# Fitting a minibinder to a Bacteroidales RNA 2',3'-cyclic phosphodiesterase

The site on this RNA 2',3'-cyclic phosphodiesterase from Bacteroidales posed a problem of mixed chemistry. Its strands and loops placed aromatic rings among arginines, lysines and histidines, so a binder had to cover nonpolar surface while accommodating charged and polar neighbours.

Target sequence: MKRTFIAIKILPRESMVEIFNHFREDLSREKIKWVDPESMHITLCFLGDTNEDKIPGLKDEIEKAVSFFPPLKLTFHGCGIFRNFRDPRVIWFGLEKNELLKDLKKSLDNTIEPFGFIPDKREFRPHLTMARIKWIRDISVLEDLIDAYKDEPVLVSEISEVIFYESILKPDGPVYIPLLKATLEGLALKM

Starting binder, 65 residues: MITREEFDKLYEKVGKSLQFLFDAILGPITTKEFKEYLFDFARENNITDAEELKAAFSEYLRSFQ

All structures and effects on binding described here were computed, and none was measured. Each round made substitutions in the template, meaning the best binder so far, and was judged against it.

## Helix 1 and the adjoining loop

In round 1, Phe20His/Ala24Tyr/Pro28Ile was expected to lower affinity sharply. The binder's Phe20, in helix 1, had lain against target Arg3, Thr4, Phe5, Phe46, Gly48 and Ser167. Histidine hydrogen-bonded to Ser167 and reached Leu169 but left Thr4, Phe5 and Gly48. Binder Tyr24 added target Thr43, and Ile28 in the loop added Tyr176, so the thinner packing at position 20 was a plausible, though unisolated, cause.

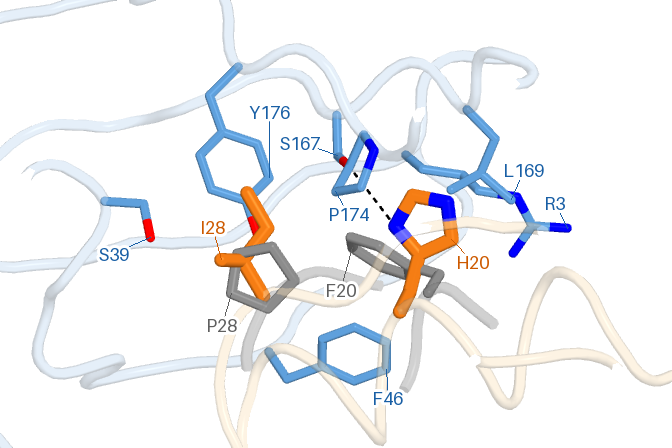
Phe20His and Pro28Ile near target Arg3, Phe46, Ser167 and Tyr176, with old side chains gray, new ones orange and target residues blue. Dashes in these pictures mark polar contacts in a single prediction; the discussion ignores those that don't recur across predictions.

The round 2 variant, Phe20Gln/Thr30Ser, was modelled as a severely compromised binder. It exchanged the helix 1 ring for a flexible amide and trimmed a loop residue that had touched target Asp172. No reliable bound arrangement emerged, so new contacts could not be read.

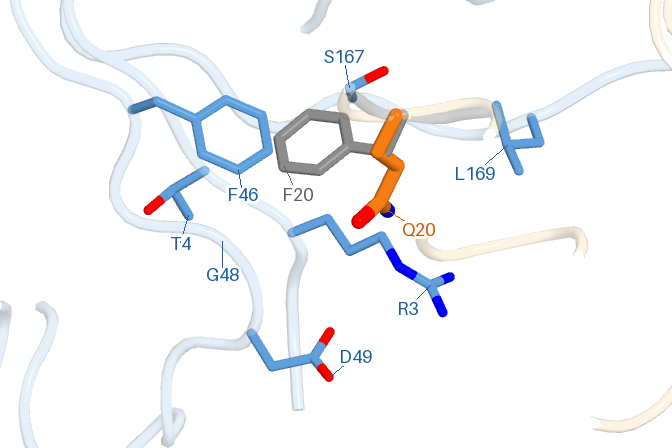
Phe20Gln, laid onto the template's pose, near target Arg3, Phe46 and Ser167.

With Phe20Glu/Thr31Glu in round 3, the complex was predicted to be looser. Binder Glu20 formed a salt bridge with target Arg3 and kept Phe46 but lost the ring's other partners. At the start of helix 2, Thr31 had hydrogen-bonded to the backbone of target Lys170 and Pro171, whereas Glu31 only grazed Pro171. The new ion pair apparently could not repay these losses.

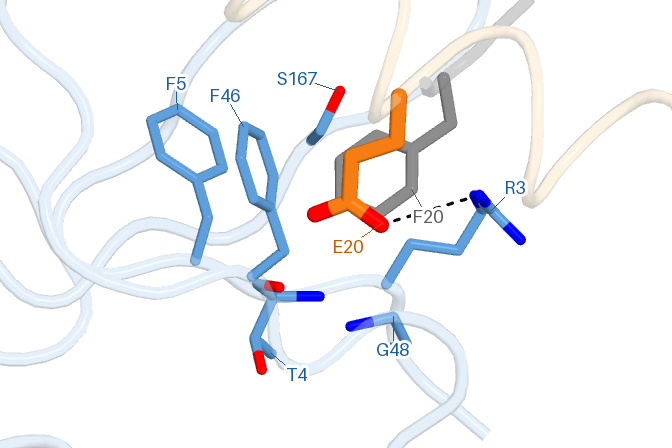
Phe20Glu among target Arg3, Phe5, Phe46 and Gly48.

Round 4 brought Lys16Arg/Pro28Lys/Ile29His, computed to destabilize the complex. Binder Arg16 loosened lysine's contact with target Leu169. In the loop, Lys28 hydrogen-bonded to the backbone of target Pro174, and His29 to Arg132. However, the backbone of binder residues 26 to 28 lost its hydrogen bonds to Arg132, suggesting that this arginine was better held by the original loop.

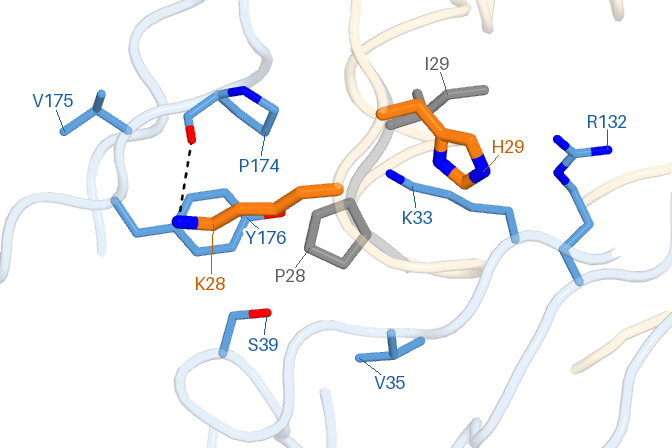
Pro28Lys and Ile29His near target Lys33, Arg132 and Pro174.

## The loop and its flanking helices

Bearing Thr30Arg/Asp40Tyr in round 5, the binder was predicted to bind much less strongly. Its Arg30 touched target Asp172, as threonine had, without forming a salt bridge, and position 40 in helix 2 had no stable contact before or after. Binder Ile29 and Glu33 stopped packing against target Arg132 and Lys33, respectively, but the contacts hardly explained so large a drop.

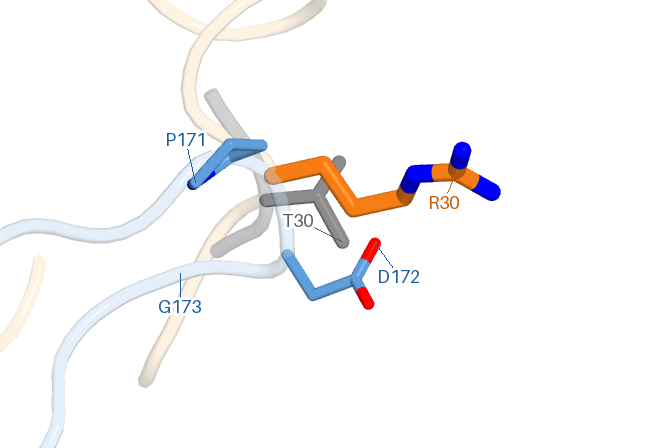
Thr30Arg beside target Pro171, Asp172 and Gly173.

For round 6, the model estimated that Phe20Trp/Ala24Lys/Leu26Trp greatly diminished binding. All three enlarged helix 1 side chains already touching the target, including Ala24 against target Phe46 and Leu26 against Arg132. Crowding was possible, but the prediction settled on no trustworthy pose.

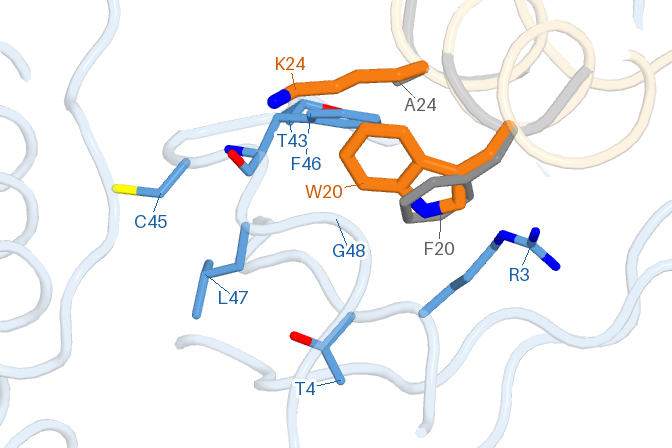
Phe20Trp and Ala24Lys, laid onto the template's pose, near target Arg3, Thr43 and Phe46.

Phe20Gln/Asp23Pro, in round 7, was expected to lower affinity. Binder Gln20 packed only against target Arg3, with a hydrogen bond to the Ser167 backbone. Pro23 gave up aspartate's contact with target Pro174 and merely brushed His41 and Tyr176. Proline lacks a backbone NH and may have distorted the helix, consistent with binder Ala24 shifting from target Phe46 to Thr43.

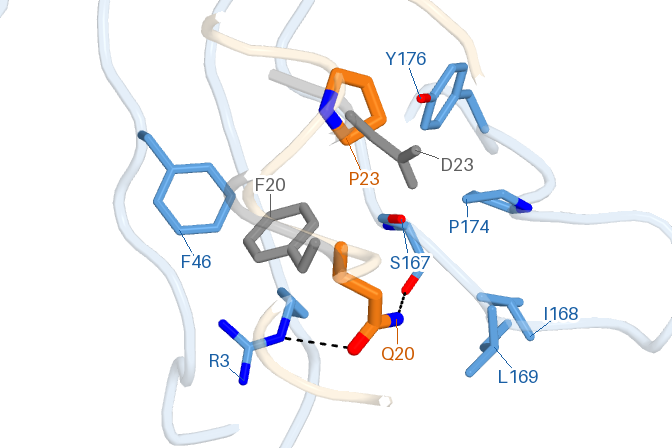
Phe20Gln and Asp23Pro near target Arg3, Ser167, Pro174 and Tyr176.

The round 8 variant, Thr30Ser/Thr31Met, behaved in the model as an improved binder and became the template. Its Ser30 still touched target Asp172. Met31 gave up threonine's hydrogen bond to the Lys170 backbone, kept the backbone bond to Pro171, and packed along target Leu169, Lys170 and Pro171. A long nonpolar side chain probably suited this surface, although neither substitution was tested alone.

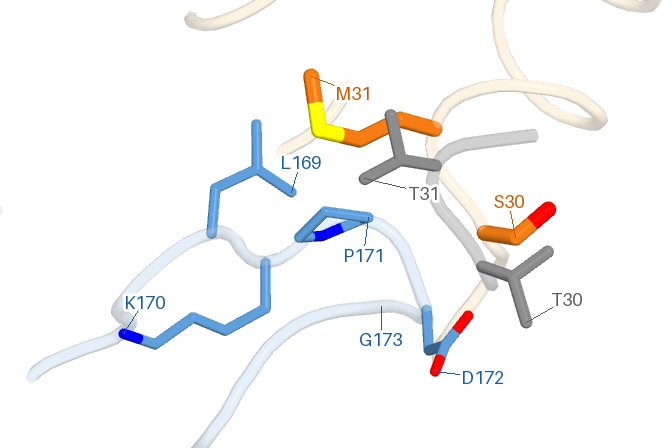
Thr30Ser and Thr31Met along target Leu169, Lys170, Pro171 and Asp172.

## Aromatic and charged patches across the site

In round 9, the complex with Phe20Leu/Phe64Trp was likely looser than the template's. Binder Leu20 touched target Arg3, Phe46 and Gly48 but no longer reached Thr4, Phe5 or Ser167. In helix 3, Trp64 kept target Phe82 and Arg89 but lost Val90. Both replacements were hydrophobic, which suggested that shape mattered too.

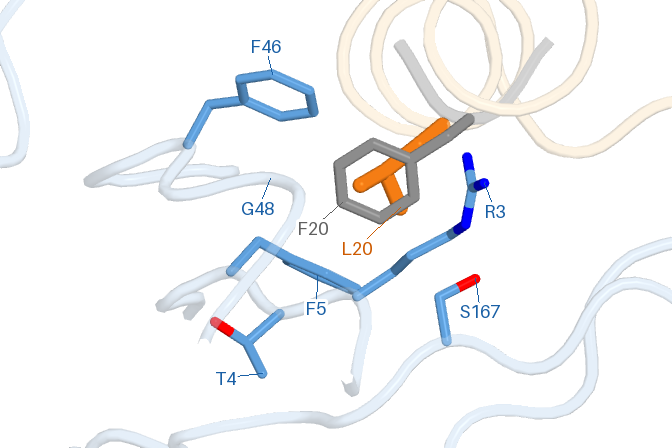
Phe20Leu among target Arg3, Phe5, Phe46 and Gly48.

The computed outcome of Lys16Glu/Gln19Arg/Arg62Asp in round 10 was a less stable complex. Binder Glu16 gained a salt bridge to target Arg3, and Arg19 a hydrogen bond to the Lys170 backbone, both still touching Leu169. Asp62 traded a salt bridge with target Asp120 for one with Arg122, removing a like-charge approach. These attractive pairings may have cost contacts elsewhere, since binder Met31 left target Leu169, and Asp23 and Ala24 lost hydrogen bonds to Tyr176 and His41.

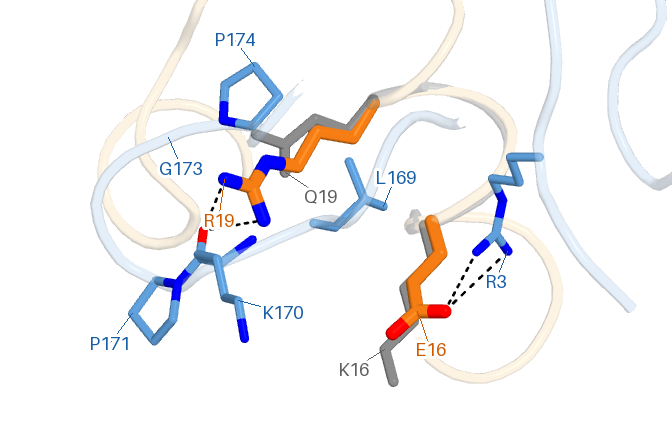
Lys16Glu and Gln19Arg near target Arg3, Leu169 and Lys170.

Carrying Leu26Ile/Gly27Asn/Pro28Asn in round 11, the binder was expected to bind far more weakly. The backbone at all three positions had hydrogen-bonded to target Arg132, and only position 28 still did. Binder Ile26 left target Val90 and bonded to Thr129, while Asn27 bonded to Ser39. Glycine's freedom and proline's rigidity may have shaped the turn that met the arginine.

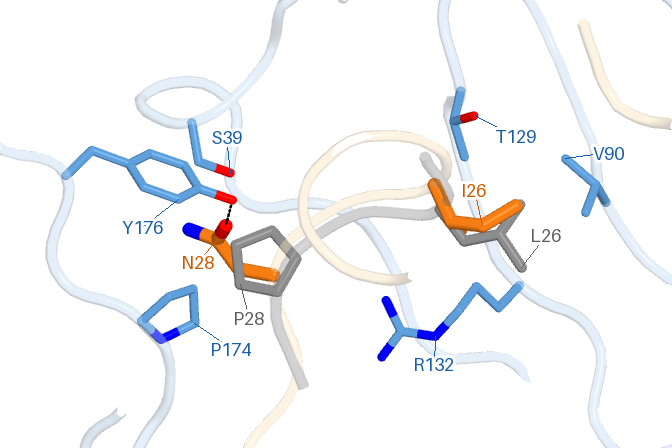
Leu26Ile and Pro28Asn near target Thr129, Arg132 and Pro174.

Binding was estimated to diminish with Phe20Gln/Asp23Ser in round 12. Binder Gln20 touched target Arg3, Phe46 and Ser167 but missed Thr4, Phe5 and Gly48. Ser23 stayed against target Pro174 without the backbone hydrogen bond to Tyr176. Again, an amide seemed a poor stand-in for the ring.

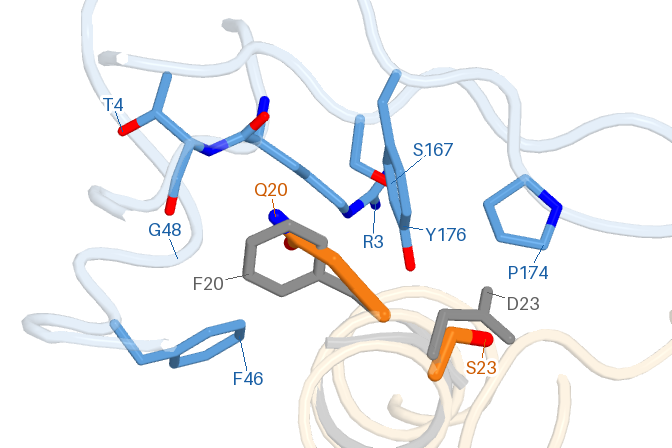
Phe20Gln and Asp23Ser near target Arg3, Phe46, Pro174 and Tyr176.

## The strand face beneath helix 1

Round 13's Leu21Ile/Asp23Phe/Ala24Ile was expected to reduce affinity greatly. Binder Ile21 lost leucine's contact with target Phe46. Phe23 kept target Pro174 and reached Leu169 but lost the bond to Tyr176. Ile24 packed against target Phe5, Thr43 and Phe46 without alanine's backbone bonds to His41 and Thr43. Isoleucine branches close to the backbone and may have fitted this helix poorly.

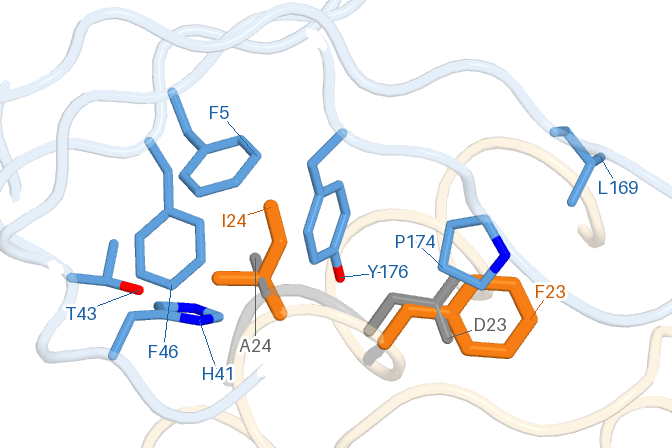
Asp23Phe and Ala24Ile near target Phe5, Thr43, Phe46 and Pro174.

The round 14 variant, Lys16Met/Phe22Glu/Met31Phe, was predicted to be about equivalent to the template, which was retained. Binder Met16 kept target Leu169, and Phe31 reproduced methionine's contacts, suggesting room for either nonpolar side chain. Glu22 stayed against target Arg132 and added a salt bridge, while binder Pro28 lost its backbone bond to that arginine. Gains and losses may have cancelled.

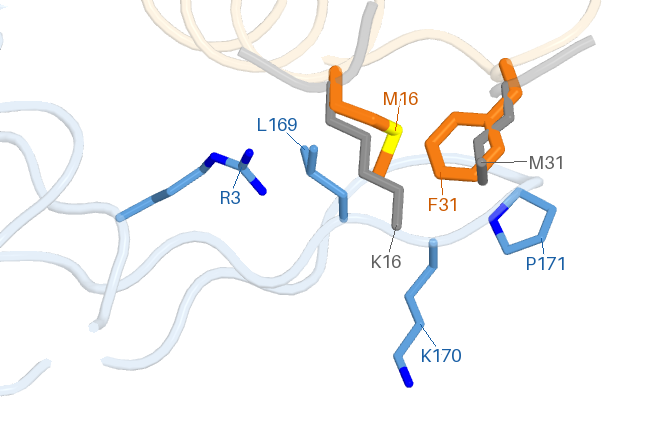
Lys16Met and Met31Phe near target Arg3, Leu169, Lys170 and Pro171.

With Ser17Asp/Asp23Asn/Ala24Leu in round 15, the complex was predicted to be much tighter, and this variant became the template. Binder Ser17 had scarcely reached target Arg3, but aspartate formed a salt bridge with it despite lying near target Asp49. Asn23 kept target Pro174 and lost the bond to Tyr176. Leu24 gave up alanine's backbone bonds but packed against target Phe5, Phe46 and Tyr176, the last of which Ile24 had not reached. The ion pair and the fit among aromatic rings were both plausible contributors, and neither was isolated.

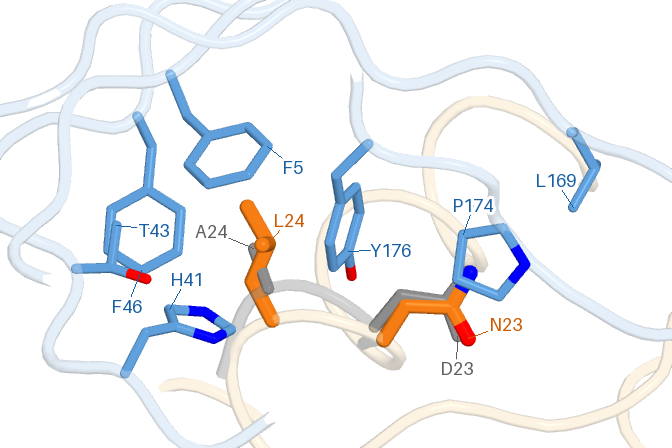
Asp23Asn and Ala24Leu near target Phe5, Phe46, Pro174 and Tyr176.

In round 16, Phe20Ile/Ser63Thr was computed to destabilize the complex severely. Binder Thr63, in helix 3, preserved serine's hydrogen bond to target Arg83. Ile20 kept target Arg3 and touched Phe46 and Leu169 but left Thr4, Phe5, Gly48 and Ser167. Binder Ile25 and Gln65 also lost target Phe46, and Met31 lost Leu169. Removing the ring was the likelier cause.

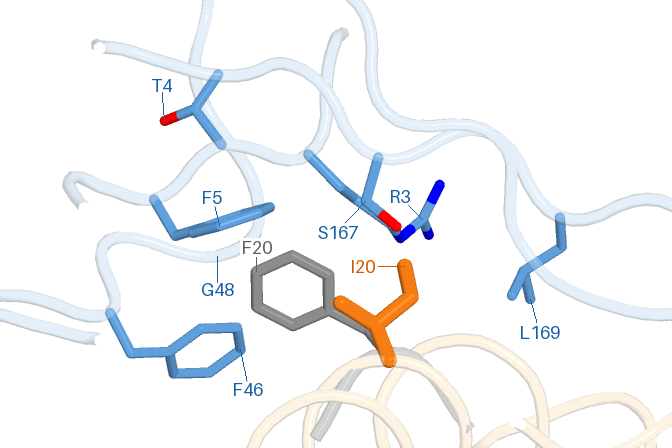
Phe20Ile among target Arg3, Phe5, Phe46 and Leu169.

## What the target wants from a binder

The best design came from round 15 and carried Ser17Asp/Asp23Asn/Ala24Leu/Thr30Ser/Thr31Met. It was predicted, with a confidently modelled interface, to bind far better than the starting binder.

Final binder: MITREEFDKLYEKVGKDLQFLFNLILGPISMKEFKEYLFDFARENNITDAEELKAAFSEYLRSFQ

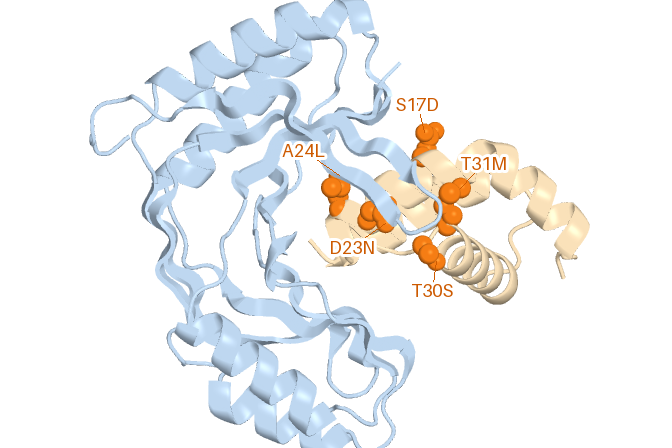
The final complex, with the target pale blue, the binder pale orange and side chains that differ from the start as orange spheres.

The predictions favored phenylalanine at binder position 20, against target Arg3, Thr4, Phe5, Gly48 and Ser167. Every variant replacing it fared worse, though each carried other substitutions. Around it, they favored an acid at 17 for target Arg3, leucine at 21 for Phe46, and leucine at 24 among Phe5, Phe46 and Tyr176, in combination with asparagine at 23.

Further along the binder, the favored designs kept Leu26, Gly27 and Pro28, whose backbone held target Arg132. They followed a small residue at 30 with a sizeable nonpolar one at 31, along target Leu169 to Pro171. In helix 3, they retained Arg62 for target Asp120, Ser63 for Arg83, and Phe64 against Phe82, Arg89 and Val90.

With the caveat that substitutions always came in groups, the predictions argued against proline or phenylalanine at binder position 23, tyrosine, lysine or isoleucine at 24, rebuilding the loop, and adding salt bridges at the expense of existing packing.